The target was an acetyltransferase (GNAT) family protein from Actinomycetes.

Target sequence: MTSIRRADRPGDLGWIVMAHGEVYHRQFGWDTTFESLVAQVVAAYASDHDPYTESAWIAETSTGERAGCVMLVAADEPGVAKLRVLLVTEAARGLGLGGKLVTECLSFAREAGYHRVDLWTVDECASARRIYQAEGFTLRSESPHPGFGHPVTGQTWSLGLSRD

Starting nanobody, numbered sequentially along the chain: QVQLVETGGGLVQPGGSLRLSCTASGFTGDKFYEYWVRQAPGKGLEWLSEINVPEGETSYADSVKGRFTISRDNAKNTLYLQMNSLQPDDTAVYFCAKGVPTPEWYFRQKLYWGQGTQVTVSS

Backbone model:
């Protein structure tokens, strides 16, 4: 049993950074440059975000352990949001939690009035990419990226938010 | 050097029509979004429409749906906005914009703007 709540408690944002550093290192061998990137994303969110149009979420187990996260922030393009920092811990995999987090995030994006959600990921993140495909995101672009200890292919995915 | 140049603004009577053009130069890449955005006097920016390239899928803000049409001539690298049934509330500076993903950087996106063209609807 898992639940999803807003990431508004002491320790939530720090957990997002640490979990990304640890989980992606264990899974892909990514180095601390990835953790640094995630720390920058989280710090920008923490220091300045509009709670009516931007939010982060934590998934918890029934015992209160943090098990996943996702974030939605405004993009520079008017009416466009970015989905960021989607993660489900290894212990919580196989429960459909990633899809539930994305569904929660997209529901918020629609209510906030965005007409499109963009995200960035890498080719190695196969599980995340399957979730995005299932939610209707389509791949928009690929480019070489120096990666986080080894080269990867960076990818931009997009979803139009049709409410009509 | 990259550049977006809008043309086609001007003075028009209520109920009239105008067609705006935006010619892009210096950009690379074959997949991107282009936008029309306006800023009325004393107001913030209002997104009006977008088109994705090369698919040509369009979307519109409710305020202009049915009256405005976005289109693109890929050969001329020119974006258009056909504006019909114009009303005084449509008076604004109209901008085209282009979103280009920056390579190699997850959270860096670059949005380029034209200089804007004035549309005035007045009787």
């Amino acid at each position: 049993m898992t639940s999803i709540r807003r990431a508004d408690r002491p320790g939530d944002l720090g957990w997002i950074v640490m979990a990304h550093g640890e989980v992606y290192h264990r899974q892909f061998g990514w180095d601390t440059t990835f953790e640094s990137l995630v720390a920058q994303v989280v710090a920008a969110y923490a220091s300045d975000h509009d709670p009516y149009t931007e939010s982060a979420w934590i998934a918890e187990t029934s015992t209160g352990e943090r098990a996943g996260c996702v974030m939605l922030v405004a993009a520079d393009e008017p009416g466009v949001a970015k989905l960021r920092v989607l993660l489900v811990t290894e212990a919580a995999r196989g429960l459909g939690l990633g899809g539930k987090l994305v569904t929660e995030c997209l529901s918020f994006a629609r209510e906030a009035g965005y007409h499109r959600v963009d995200l960035w990921t890498v080719d190695e993140c196969a599980s995340a990419r399957r979730i995005y495909q299932a939610e209707g995101f389509t791949l928009r672009s690929e480019s070489p990226h120096p990666g986080f200890g080894h080269p990867v292919t960076g990818q931009t995915w997009s979803l139009g938010l049709s409410r009509d | 050097q990259v550049q977006l140049v809008e043309t086609g603004g001007g003075l028009v009577q209520p109920g009239g029509s105008l067609r705006l053009s935006c010619t892009a130069s210096g950009f690379t890449g074959d997949k991107f979004y282009e936008y029309w955005v306006r800023q009325a006097p004393g107001k913030g920016l209002e997104w009006l429409s977008e088109i994705n390239v090369p698919e040509g899928e369009t979307s519109y803000a409710d305020s202009v749906k049915g009256r405005f049409t976005i289109s693109r001539d890929n050969a001329k690298n020119t974006l258009y906005l056909q504006m019909n049934s114009l009303q005084p509330d449509d008076t604004a500076v109209y901008f085209c914009a282009k979103g280009v993903p920056t390579p190699e950087w997850y959270f860096r996106q670059k949005l380029y703007w034209g200089q804007g063209t004035q549309v005035t609807v007045s009787s």

All structures and binding effects described here were predicted by computation, and none was measured experimentally.

## Round 1: p.Asn52Phe

The predicted binding outcome for p.Asn52Phe in CDR2, relative to the starting nanobody, was a large gain. Both side chains rested against target Arg140, but an aromatic ring plausibly offered the arginine a broader surface. Binder Tyr33 switched from packing to hydrogen bonding with Arg140, and binder Glu57 gained a salt bridge to it, while the Val53 backbone lost its bond there. The variant became the current lead.

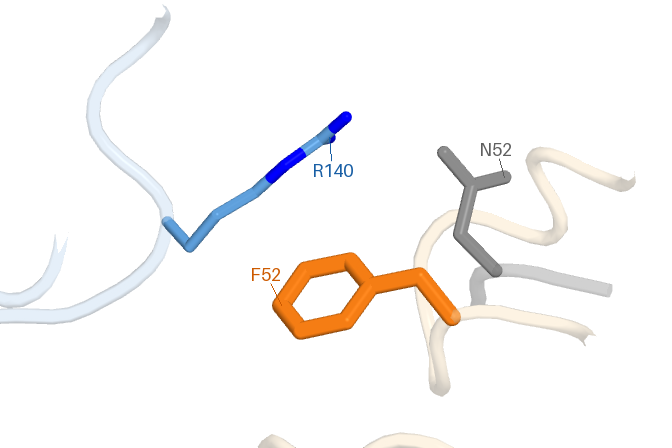
The p.Asn52Phe site beside target Arg140, with the old side chain gray, the new one orange and the target residue blue. These views use one predicted model apiece and draw its polar contacts as dashes; the text goes by what most predictions agree on, which may be fewer bonds.

## Round 2: p.Arg108Gln

The CDR3 substitution p.Arg108Gln was modelled as a probable impairment. Arginine had only grazed target Lys82, and glutamine made no stable contact. So marginal a contact did not explain the loss, and Arg108 was retained.

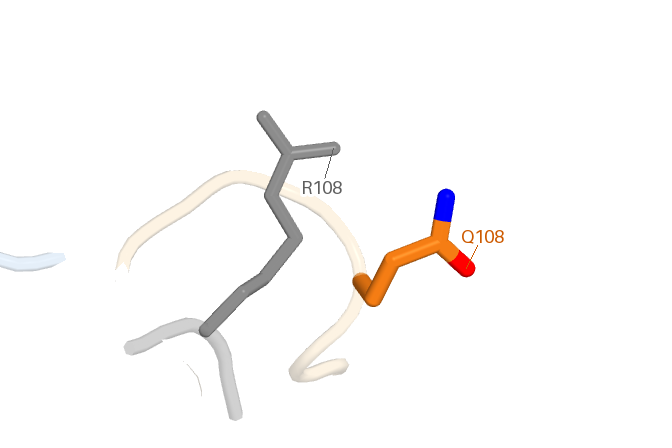
The p.Arg108Gln site, with the earlier binder superimposed on the new pose.

## Round 3: p.Glu57Arg

Here p.Glu57Arg in CDR2 sharply lowered predicted binding. The salt bridge to target Arg140 gave way to a glancing contact with target Thr138. The substitution probably deprived Arg140 of a polar partner while placing a like charge nearby. The current lead was kept.

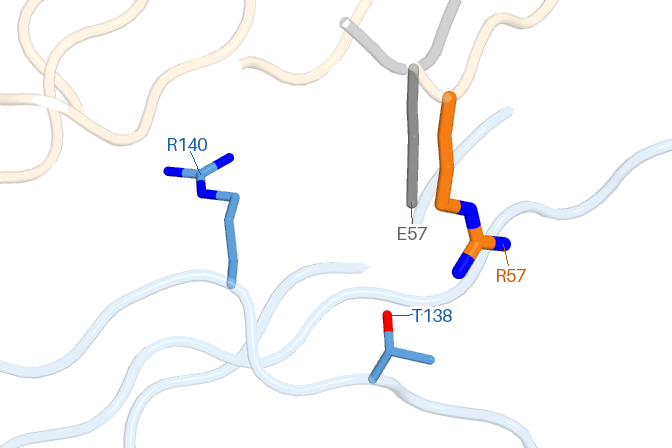
The p.Glu57Arg site with target Thr138 and Arg140.

## Round 4: p.Glu55Asn

Within CDR2, p.Glu55Asn increased the binder's computed affinity. Glu55 had no stable contact in the current lead, and asparagine only brushed target Arg140. The pose shifted, however: binder Phe32 met target Thr156, binder Val37 met target Pro78, and the backbone of binder Tyr106 hydrogen bonded to target Arg84. The benefit may therefore have been indirect. Asn55 was carried forward.

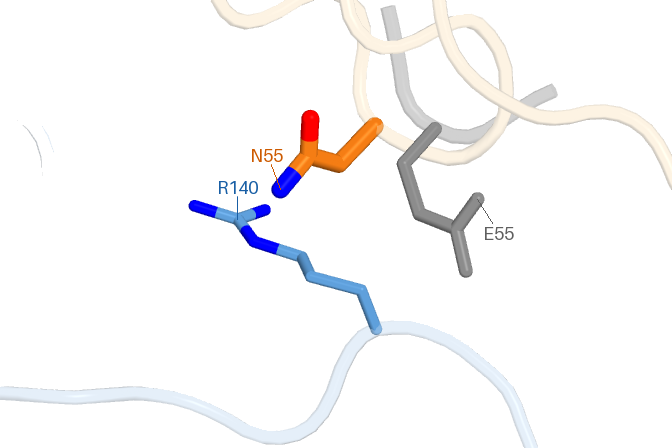
The p.Glu55Asn site with target Arg140.

## Round 5: p.Trp105Gly

With p.Trp105Gly in CDR3, the binder was predicted to be a looser partner. Tryptophan had lightly touched target Leu37 and His145, whereas glycine skimmed Ser141 and Thr156 in a shifted pose. New contacts formed, but binder Tyr35 lost its hydrogen bond to target Arg116, and the recently gained packing of binder Phe32 and Val37 disappeared. With the rest of this loop unchanged, glycine apparently favored a poorer arrangement. The current lead stood.

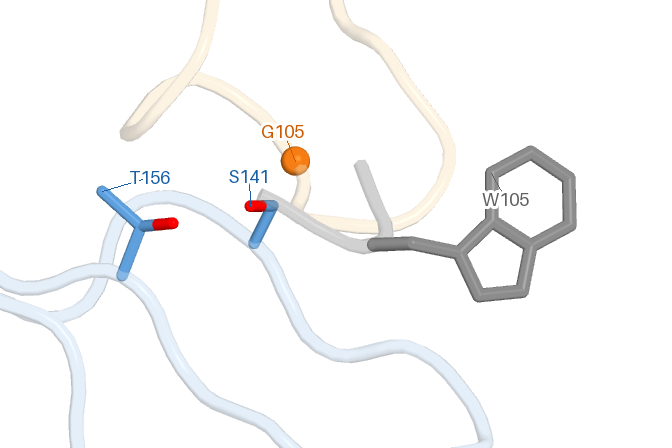
The p.Trp105Gly site with target Ser141 and Thr156, the earlier binder superimposed on the new pose.

## Round 6: Combined CDR1 and CDR3 substitutions

For p.Tyr33His, p.Tyr35Arg, p.Pro103Gln and p.Leu111Trp together, the predicted outcome against the current lead was a large loss. Previously, the two CDR1 tyrosines had between them engaged target Glu77, Arg116 and Arg140. In CDR3, Leu111 had lain against target Asp76 and Glu77, while Pro103 was peripheral. The variant could not be placed reliably on the target, and no single substitution could be blamed. None was kept.

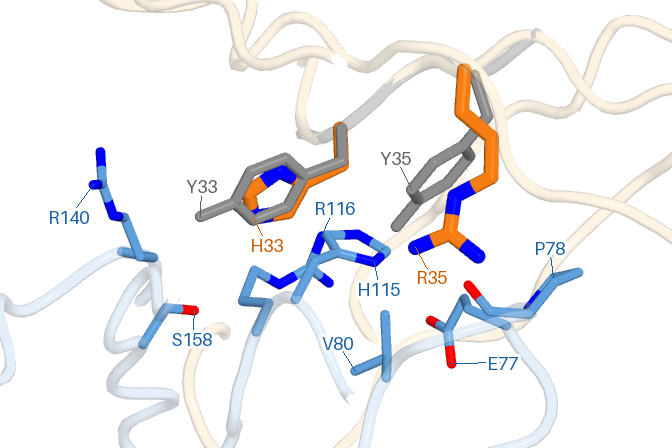
The p.Tyr33His and p.Tyr35Arg sites overlaid on the earlier pose, with target residues including Glu77, His115, Arg116 and Arg140.

## Round 7: Combined CDR3 substitutions

The set p.Trp105Gly, p.Tyr106Phe, p.Phe107Leu and p.Gln109Asn was modelled as a probable improvement. Binder Tyr106 had packed against target Leu37, whereas Phe106 also reached Phe34, Val38 and Val41 on the same helix and Trp120 on a strand, keeping its backbone bond to Arg84. Losing the hydroxyl plausibly suited this hydrophobic patch.

Binder position 107 exchanged packing on target Leu37 for a backbone hydrogen bond to Arg84, the Gly105 backbone bonded to target Lys82, and position 109 remained peripheral. Glycine at 105, unfavorable alone, was thus accommodated among different neighbors, although individual contributions could not be separated. All four substitutions entered the current lead.

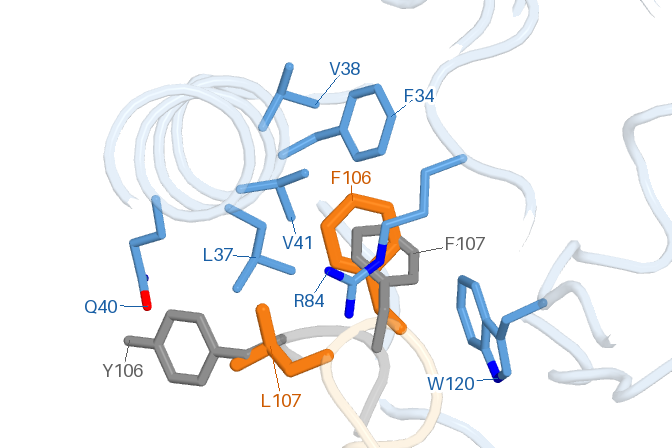
The p.Tyr106Phe and p.Phe107Leu sites with target residues including Phe34, Leu37, Val38, Val41, Arg84 and Trp120, the earlier binder superimposed on the new pose.

## Round 8: p.Leu107Gly

Here p.Leu107Gly kept predicted binding about steady. The backbone hydrogen bond at this CDR3 position moved from target Arg84 to Lys82. Binder Gly105 lost its own bond to Lys82, while binder Asn109 gained one to target Glu77. These exchanges may have balanced, with the leucine side chain contributing little. The current lead retained Leu107.

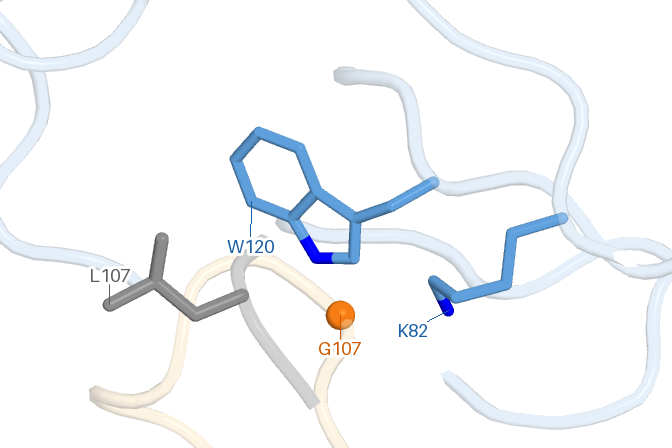
The p.Leu107Gly site with target Lys82 and Trp120, the earlier binder superimposed on the new pose.

## Round 9: p.Phe32Glu

Within CDR1, p.Phe32Glu decreased computed affinity. The ring had covered target Ser141 and Thr156, but glutamate scarcely reached Ser141. Binder Tyr33 also lost its hydrogen bond to target Ser158, and binder Pro101 its packing on Ser141. A flexible, charged side chain probably fitted this strand surface less well than a flat ring. Phe32 stayed.

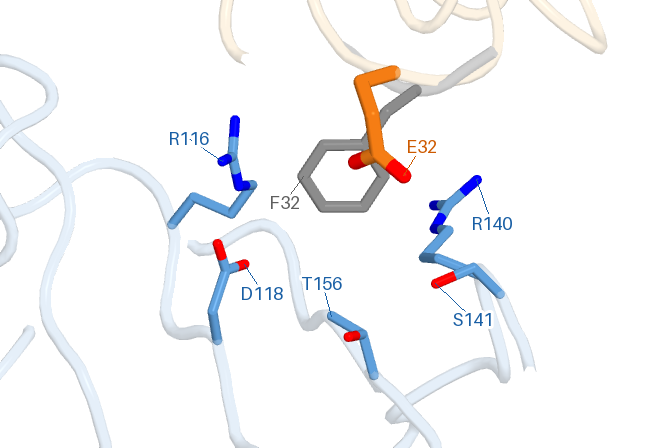
The p.Phe32Glu site with target Arg116, Asp118, Arg140, Ser141 and Thr156.

## Round 10: p.Glu57Trp

Carrying p.Glu57Trp, the binder was expected to be a much looser partner. Tryptophan lay against target Arg140 in place of the salt bridge, and binder Phe32 and Trp47 lost packing elsewhere. Bulk at this CDR2 position seemed a poor replacement for a polar interaction, and the current lead was unchanged.

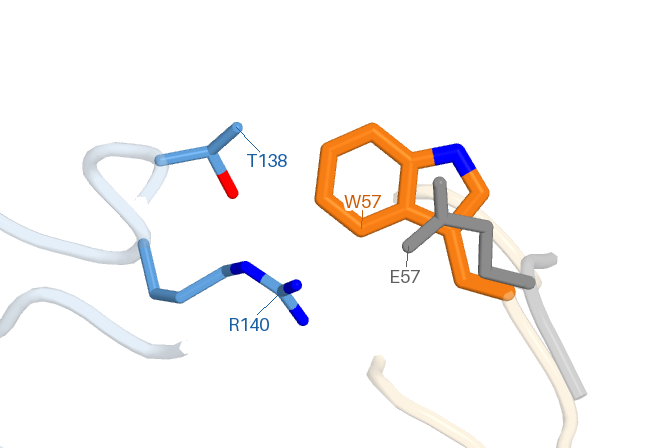
The p.Glu57Trp site with target Thr138 and Arg140.

## Round 11: Combined CDR1 and CDR3 substitutions

The computed outcome for p.Phe32Lys, p.Pro103His, p.Gly105Trp and p.Leu107Trp, compared with the current lead, was a large loss. Binder positions 32 and 103 no longer held any stable contact. Backbone hydrogen bonds at 105 and 107 gave way to packing, Trp105 against target Gln40 and Trp107 against target Lys82, Arg84 and Trp120. In the shifted pose, binder Phe106 lost target Val41 and Trp120. The tryptophans may have crowded it out, although no substitution was isolated. The set was dropped.

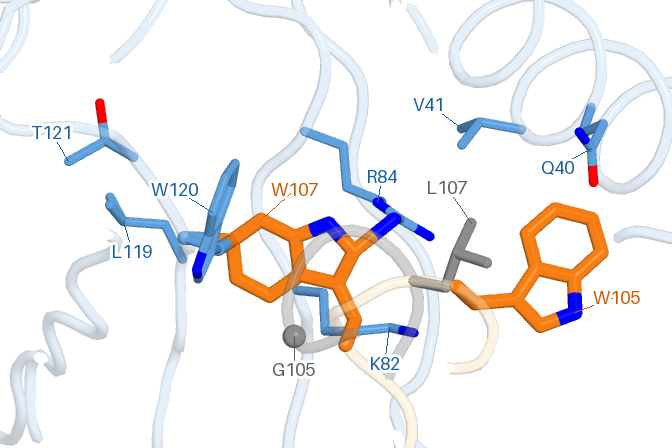
The p.Leu107Trp and p.Gly105Trp sites with target residues including Gln40, Lys82, Arg84 and Trp120.

## Round 12: p.Asn109Lys

The CDR3 substitution p.Asn109Lys was modelled as a probable impairment. Asparagine had made only light contacts, whereas lysine formed a salt bridge with target Asp118 but approached the positive charge of target Arg116. Binder Gly105 and Leu107 also lost their backbone bonds to the target. Repulsion and loop disturbance probably outweighed the new bridge, and Asn109 remained.

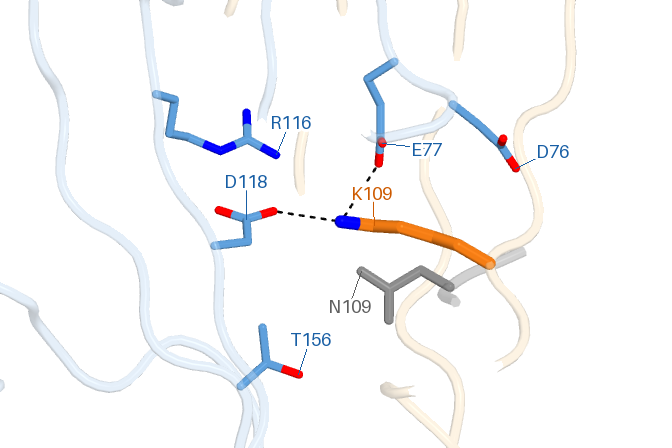
The p.Asn109Lys site with target Asp76, Glu77, Arg116, Asp118 and Thr156.

## Round 13: p.Phe52Arg

Here p.Phe52Arg in CDR2 greatly lowered predicted binding. Phenylalanine had rested on target Arg140, and the variant yielded no reliable binding geometry. Repulsion between the arginines was a plausible cause, though there were no dependable contacts to confirm it. Phe52 was kept.

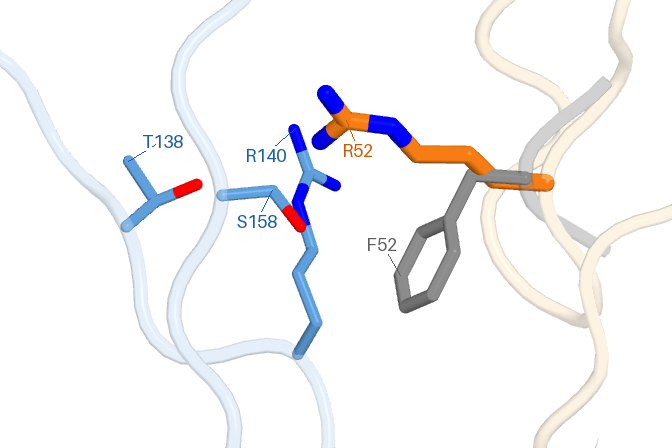
The p.Phe52Arg site overlaid on the earlier pose, with target Thr138, Arg140 and Ser158.

## Round 14: p.Glu57Gln

Within CDR2, p.Glu57Gln left computed affinity essentially unaltered. A hydrogen bond to target Arg140 replaced the salt bridge. Taken with the arginine and tryptophan variants, this suggested that position 57 needed a modestly sized hydrogen bond acceptor more than a negative charge. The current lead kept Glu57.

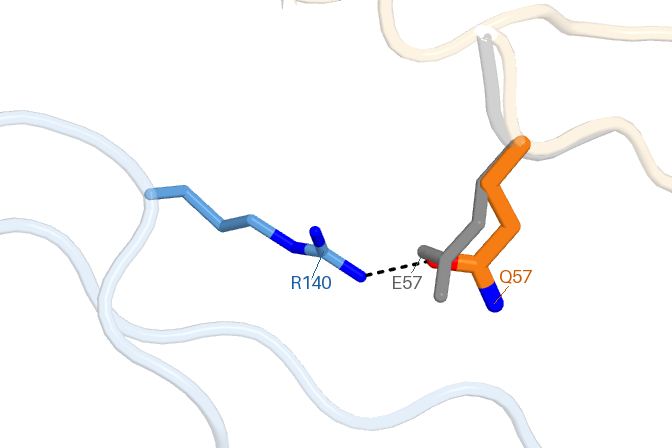
The p.Glu57Gln site with target Arg140.

## Round 15: p.Tyr33Glu

With p.Tyr33Glu in CDR1, the binder was predicted to be a far looser partner. Tyrosine had packed against target Arg116 and Ser158 and hydrogen bonded to Arg140 and Ser158. Glutamate made only a salt bridge to Arg140, while binder Glu57 lost its own bridge and binder Phe32 lost its packing. The new charge pair apparently displaced an existing one without replacing the ring's contacts. Tyr33 was retained.

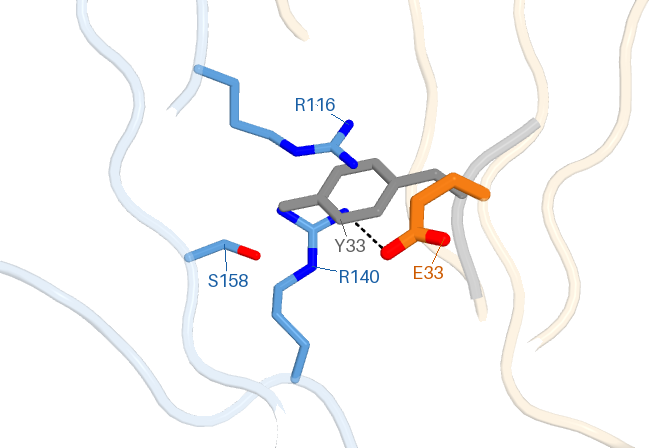
The p.Tyr33Glu site with target Arg116, Arg140 and Ser158.

## Final design and target preferences

The best design in the series was the lead from round 7, whose predicted binding was far better than that of the start and whose interface was modelled with confidence. It carried p.Asn52Phe, p.Glu55Asn, p.Trp105Gly, p.Tyr106Phe, p.Phe107Leu and p.Gln109Asn.

Final sequence: QVQLVETGGGLVQPGGSLRLSCTASGFTGDKFYEYWVRQAPGKGLEWLSEIFVPNGETSYADSVKGRFTISRDNAKNTLYLQMNSLQPDDTAVYFCAKGVPTPEGFLRNKLYWGQGTQVTVSS

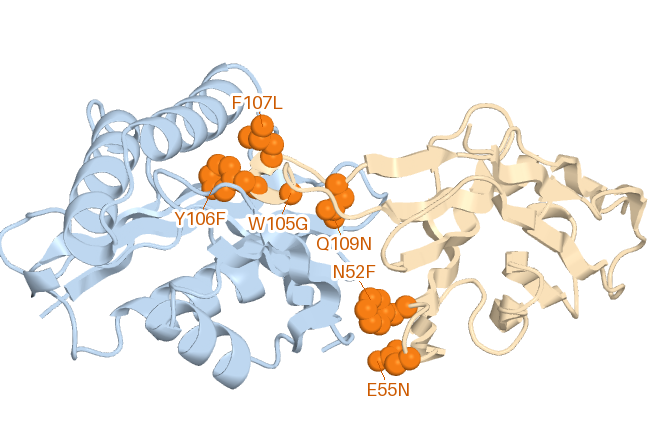
The final complex, with the target pale blue, the binder pale orange and side chains differing from the start shown as orange spheres.

The predictions favored surrounding target Arg140 with an aromatic ring at binder position 52, tyrosine at 33 and an acceptor such as glutamate or glutamine at 57, with Phe32 covering the adjacent strand surface. They also preferred asparagine to glutamate at 55. In CDR3, they favored a loop that seated Phe106 against the target's hydrophobic helix face and Trp120 while offering backbone bonds to Lys82 and Arg84, with glycine at 105 and either leucine or glycine at 107.

Binder Tyr35, Trp47, Glu50, Arg108, Leu111 and Trp113 supplied further contacts around target Asp76 to Pro78, His115 and Arg116, although most were never varied alone. The predictions disfavored positive charge at binder positions 52, 57 and 109, glutamate in place of the rings at 32 and 33, and tryptophan at 57. Less certainly, they also disfavored flanking Phe106 with tryptophans. A new salt bridge brought no predicted benefit where it came at the cost of established packing and hydrogen bonds.